Nanobody variants against a DUF3892 protein

The target was a DUF3892 domain-containing protein from Pasteurellaceae, with this sequence: MRTVKQLIREAMMEEEMNKPDIYIYKVKYDDNNAIARLKVKFTKPSLSKEFDLSRDLIVSMLNTGKLSIKTRIYKNGKWIDGDDVSLYGDKFITTDGNGKKTDNLGNLPKF

Its site spanned a helix bearing E14, M17 and N18, a stretch from L62 to K70, and strand and loop residues from I80 to L87, several of them acidic.

The binder was a nanobody, numbered here sequentially rather than by an antibody scheme, and it started as: EVQLVESGGGVVQPGGSLRLSCAASGFNFKNNRMAWYRQAAGIERELIASIFGPSRTAYVDSVKGRFTISRDNSENTMYLQMNSLRAEDTGLYYCARRSNSPYRGHYWGQGTLVTVSS

Modelled complex:
Amino acid sequence: MRTVKQLIREAMMEEEMNKPDIYIYKVKYDDNNAIARLKVKFTKPSLSKEFDLSRDLIVSMLNTGKLSIKTRIYKNGKWIDGDDVSLYGDKFITTDGNGKKTDNLGNLPKF
Amino acid sequence: EVQLVESGGGVVQPGGSLRLSCAASGFNFKNNRMAWYRQAAGIERELIASIFGPSRTAYVDSVKGRFTISRDNSENTMYLQMNSLRAEDTGLYYCARRSNSPYRGHYWGQGTLVTVSS
Repeated sequence: MRTVKQLIREAMMEEEMNKPDIYIYKVKYDDNNAIARLKVKFTKPSLSKEFDLSRDLIVSMLNTGKLSIKTRIYKNGKWIDGDDVSLYGDKFITTDGNGKKTDNLGNLPKF
Repeated sequence: EVQLVESGGGVVQPGGSLRLSCAASGFNFKNNRMAWYRQAAGIERELIASIFGPSRTAYVDSVKGRFTISRDNSENTMYLQMNSLRAEDTGLYYCARRSNSPYRGHYWGQGTLVTVSS
């Protein structure tokens, strides 16, 4: 049985890994229901102002395999981390790791 | 279909080494956080190491300095190098694709057995 101290230390150990490089807050879709643009904030060295980035830039960042991206959702007066973002087929931006040939960031606000 | 297949388990003496592998398919491996868990008899499965990207790693204190998690994105394979093995390291070792979504669970392999005994 792990002690309370052990449980806390394990949770703290993963805390830095759980911080993404980029949070996605809002999405803009084109006429074909594909993601065109994204509102994001960078997390390092501290949480940045909001930026408007193209789909292609997000895809390029994900294709490096080096950047961690999550959605972030406002609920009940607080910001909470959403899902990890990945690519399906090296093209489709998704939080669904079982993936389909379509973009899917869940129910993020649109702009 | 997501598949995770562990291999490399076996019987080893205390102080020995083993290298576990996890072959992954059915998802974009390089964009996903991966982890090793272990389960000793009568105990819940515990996270022991996790990795994101090429070098972002975390370990539980009991394995730090002895175990090294790594991955090869070109081969869709994750590894666990286990050195200085102890009897308490005995257990079933699971590869996992970690999810931090409240609506999606982790994906698990079937496990590979590691027995450390003299």

All structures and binding outcomes here came from computation, and none was measured. Each candidate was built on the best design so far, called the reference, and compared with it.

The first candidate combined S101→V and Y107→E in CDR3, where serine had hydrogen-bonded to target D83 and tyrosine to target N98. Predicted affinity was about the same, so the reference stayed. Valine still lay against D83, while glutamate found no steady partner, suggesting that neither hydrogen bond was essential.

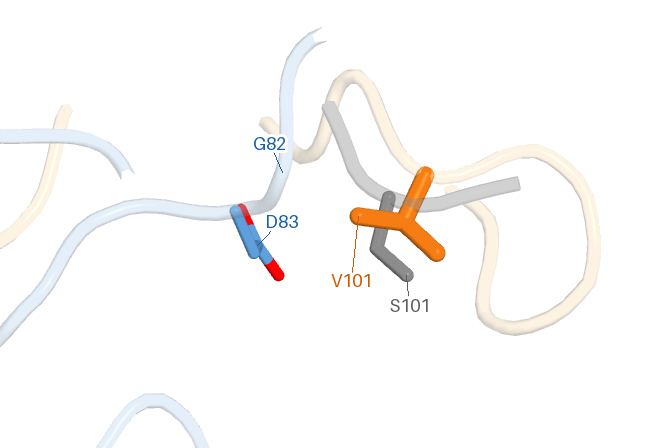
S101→V is shown near target G82 and D83, with the old side chain gray, the new one orange and target residues blue. The close-ups each come from a single predicted structure, whose polar contacts are dashed; some don't hold up in repeat predictions, and the text doesn't count them.

Next came N31→F and R56→P. The CDR1 asparagine had hydrogen-bonded to the backbone of target L62 and L87, and the CDR2 arginine had formed a salt bridge with target D21. The predicted effect was strongly negative. No reliable pose emerged, perhaps because neither new side chain could supply those polar interactions.

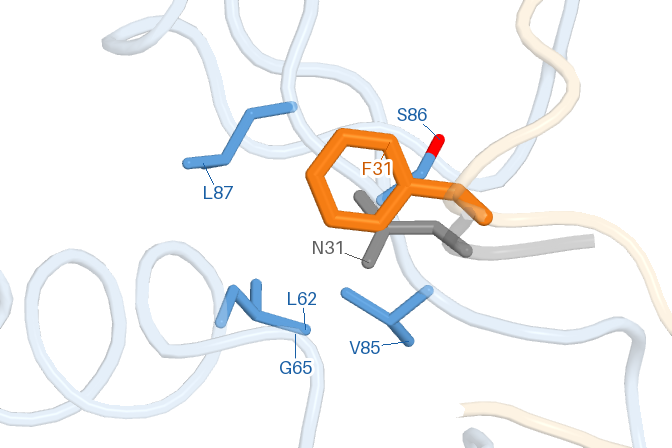
N31→F is shown with target L62, G65, S86 and L87.

Candidate three carried K30→R in CDR1 and S50→G in CDR2. Lysine had rested against target N63 and G65, while serine had hydrogen-bonded to target E14 and touched M17. The pair was predicted to destabilize the complex greatly. Arginine bonded to the N63 backbone, but glycine only grazed the helix, so losing the serine hydroxyl was a plausible cause.

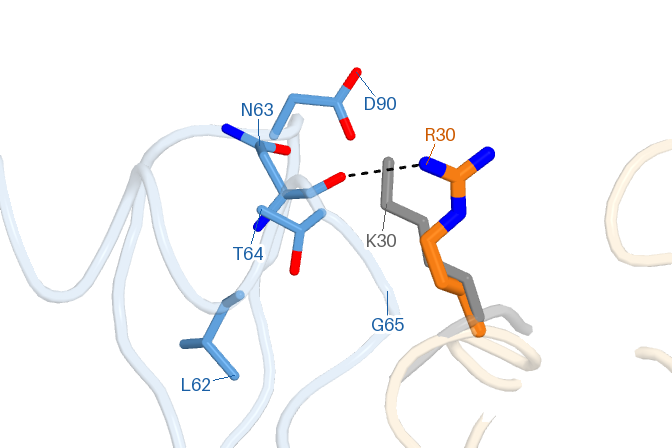
K30→R appears beside target L62 through G65.

The fourth candidate joined N31→I, at the asparagine that held the target backbone, with F52→M, at a CDR2 ring lying against target L67 and S68. Predicted affinity was far lower. The binder could not be placed with confidence; lost hydrogen bonding, a lost flat surface or both may have been responsible.

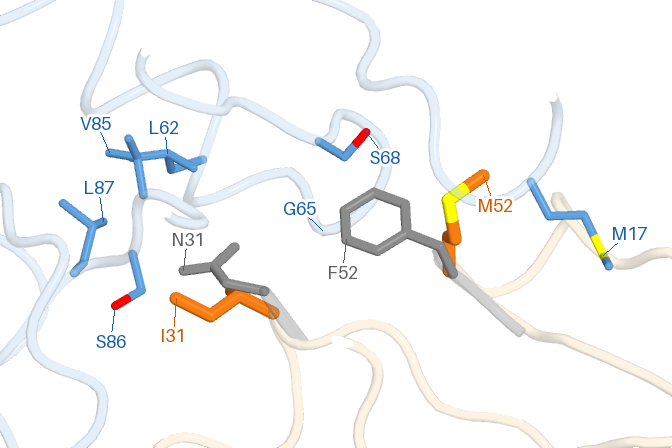
N31→I and F52→M are shown with target L62, S68, S86 and L87.

In candidate five, R33→N replaced a CDR1 arginine bonded to target N18 and the M17 backbone, and S101→R replaced the serine at target D83. The predicted effect was large and negative. With the pose uncertain, contacts offered no explanation, though asparagine may have been too short to reach the helix.

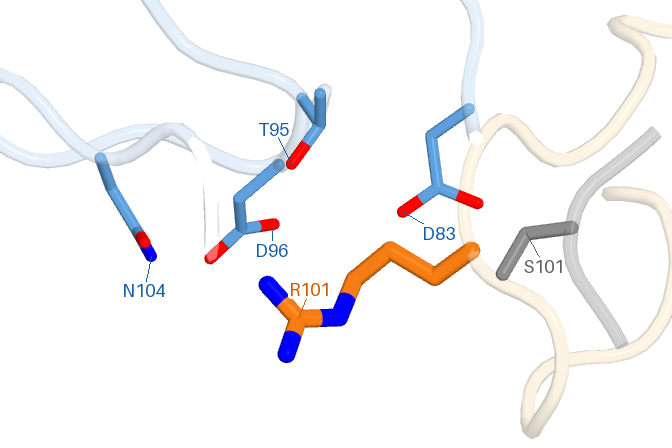
S101→R, laid onto the reference's pose, is shown near target D83, T95 and D96.

Candidate six made a single replacement in CDR3, N100→S, where asparagine had hydrogen-bonded to target D84. It was predicted to stabilize the complex and became the reference. Serine bonded to D84 through both side chain and backbone, bonded to target K70, and nestled against N18. Its smaller polar side chain probably let the loop sit closer.

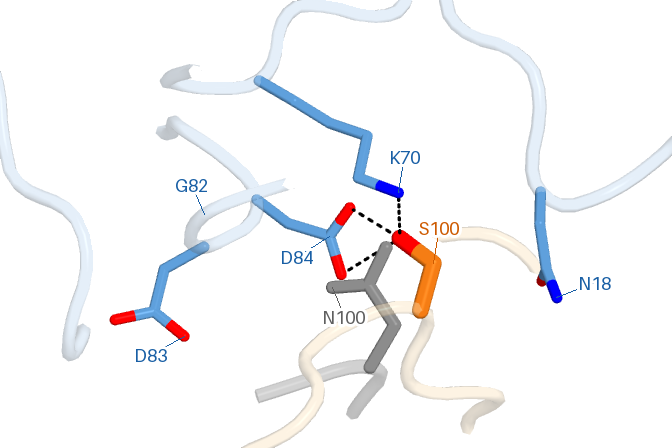
N100→S appears among target N18, K70 and D84.

The seventh candidate paired K30→D with S101→A. Lysine by then hydrogen-bonded to target N63, and serine still bonded to target D83. Predicted affinity fell. Alanine retained a bond to D83 through its backbone, whereas aspartate merely brushed target G65, which pointed to the lost reach of lysine as the likelier cost.

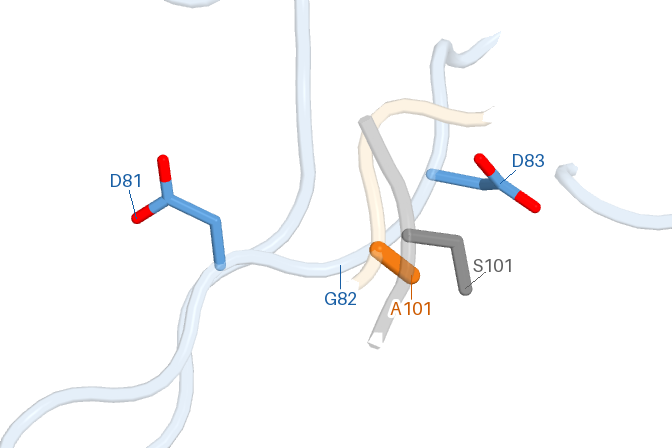
S101→A is shown beside target D81, G82 and D83.

Candidate eight introduced P54→W, at a CDR2 proline touching target K66, and S100→A, at the serine bonded to target K70 and D84. Together they were predicted to destabilize the complex severely. Tryptophan still touched K66, but alanine only leaned on K70. The missing hydroxyl could account for this, although the added bulk was not tested separately.

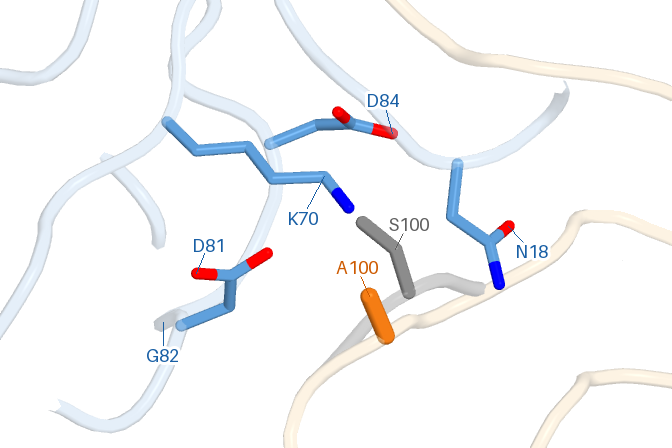
S100→A is shown with target N18, K70 and D84.

The ninth candidate, H106→D, changed a CDR3 residue with no steady target contact. The predicted effect was negative. Aspartate found no partner either, while binder R33 and R98 stopped resting on target M17, suggesting an indirect effect on the loops.

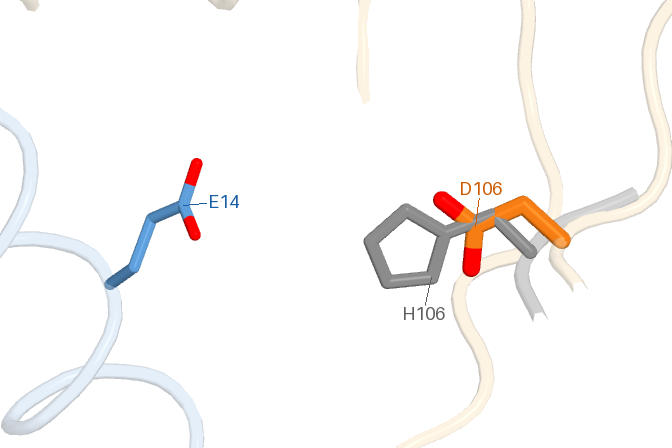
H106→D is drawn with target E14.

Candidate ten altered CDR1 with N28→T and N32→Y. The former asparagine had bonded to the backbone of target L87, and the latter had made no lasting contact. Predicted affinity rose, and both replacements entered the reference. Threonine preserved the backbone bond, while tyrosine lay against target S86 and hydrogen-bonded to it. That added contact seemed the likelier source of the gain, though neither replacement was isolated.

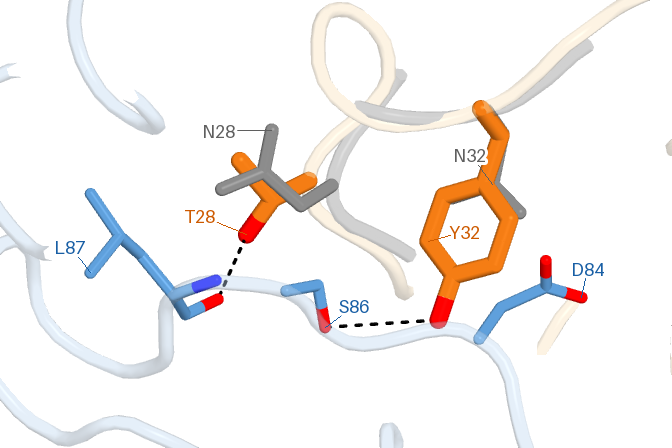
N28→T and N32→Y appear alongside target D84, S86 and L87.

The eleventh candidate combined F52→Y, at the ring covering target K66 through S68, with S100→F, at the serine linking target K70 and D84. The predicted effect was heavily negative. Tyrosine added bonds to the backbone of target L67 and S68, but phenylalanine kept only a contact with N18. A bulky nonpolar ring probably suited that polar spot poorly.

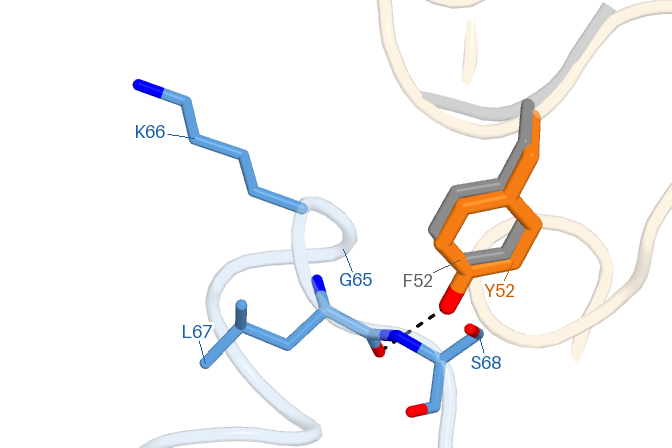
F52→Y is shown against target G65 through S68.

Candidate twelve brought back N31→I, now with S99→K in CDR3. Asparagine still held the backbone of target L62 and L87, while serine only skimmed target N18 and D84. Predicted affinity dropped sharply. Lysine reached D84 and target T95, but the pose shifted and binder T28 lost its bond to L87. Isoleucine touched S86 and L87 without hydrogen bonding, which may have loosened CDR1.

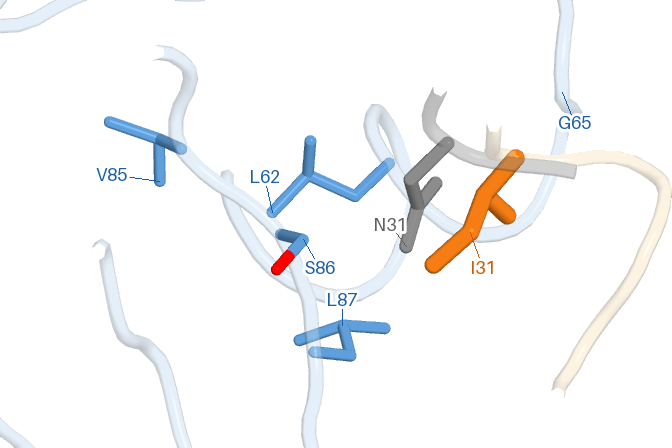
N31→I is drawn with target L62, S86 and L87.

In candidate thirteen, K30→N replaced the lysine bonded to target N63, and Y103→S replaced a CDR3 ring resting on target I80. These were predicted to destabilize the complex. Asparagine touched only target G65, and serine left I80, so both side chains were probably too short.

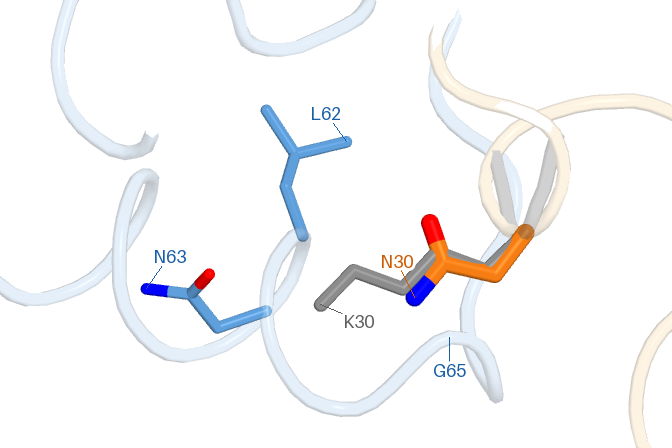
K30→N appears near target L62, N63 and G65.

Candidate fourteen carried Y59→I, at a CDR2 residue in faint contact with target M13, and R104→K, at a CDR3 salt bridge to target D83. Predicted affinity was essentially unchanged, and the reference was retained. Both contacts persisted, suggesting that either positive side chain could serve D83.

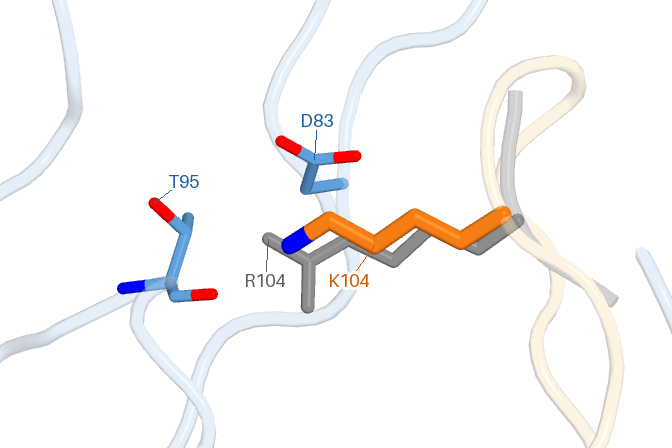
R104→K is shown with target D83 and T95.

The fifteenth candidate paired G53→F in CDR2 with P102→L in CDR3. Glycine had scarcely met target G65, and proline had sat against target D81. Predicted affinity was much lower. Phenylalanine spread across target G65 through S68, leucine had no steady contact, and the pose moved, breaking CDR1 bonds to target N63 and L87. The ring may have wedged the binder out of position.

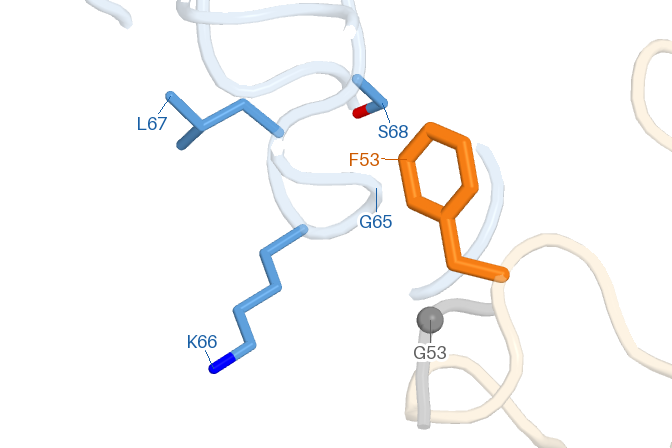
G53→F appears beside target G65 through S68.

Candidate sixteen combined Y59→L with H106→D. Tyrosine had only brushed target M13, and histidine had lacked a steady partner. The predicted effect was positive, making this the reference. Neither new residue added a contact, but binder Y37 gained a hydrogen bond to target E14 and binder A58 met M17, while binder L47 and R98 lost some helix contacts. Since H106→D alone had lowered predicted affinity earlier, context apparently mattered, in a way the contacts did not explain.

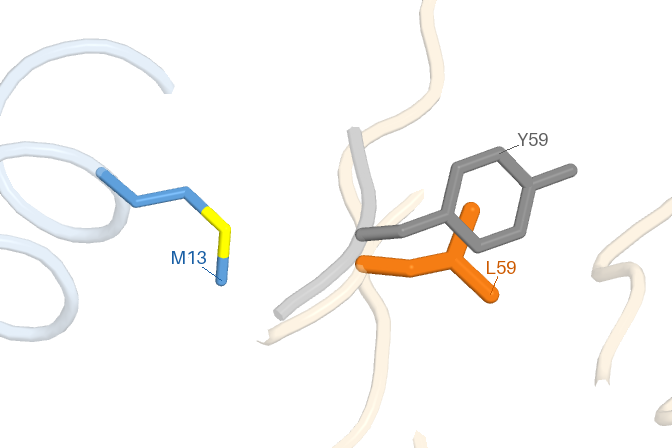
Y59→L is drawn with target M13.

That candidate was the best overall. It carried N28→T, N32→Y, Y59→L, N100→S and H106→D, with a confidently modelled interface and far higher predicted affinity than the start. Its sequence was: EVQLVESGGGVVQPGGSLRLSCAASGFTFKNYRMAWYRQAAGIERELIASIFGPSRTALVDSVKGRFTISRDNSENTMYLQMNSLRAEDTGLYYCARRSSSPYRGDYWGQGTLVTVSS

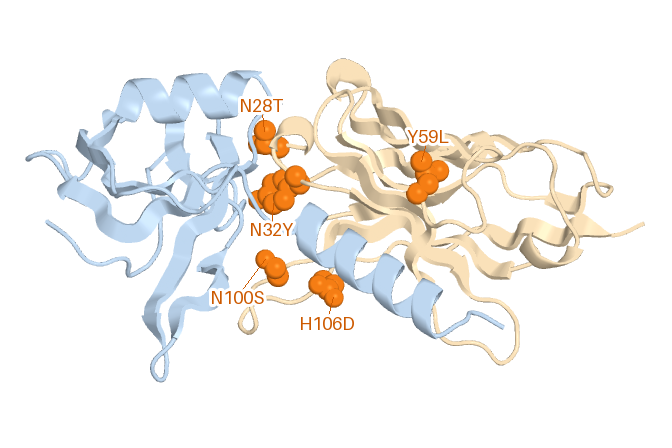
The whole final complex is shown with the target pale blue, the binder pale orange and side chains that differ from the start as orange spheres.

The predictions favored a binder with closely fitted polar contacts. The clearest case was a small hydroxyl side chain at binder position 100, between target K70 and nearby aspartates. In CDR1, paired replacements pointed to lysine at 30 for target N63, asparagine at 31 for the backbone of target L62 and L87, and tyrosine at 32 for target S86.

The favored design also set binder R33 and S50 against the target helix, the ring of F52 on target K66 through S68, and binder P102 and Y103 on target I80. Binder R56, R98 and R104 met target D21, E14 and D83 respectively, with lysine apparently acceptable at 104. The predictions disfavored candidates with nonpolar residues at binder positions 31 or 100, shorter side chains at 30, 33, 50 or 103, or bulk at 53, although each of those replacements came with a second change.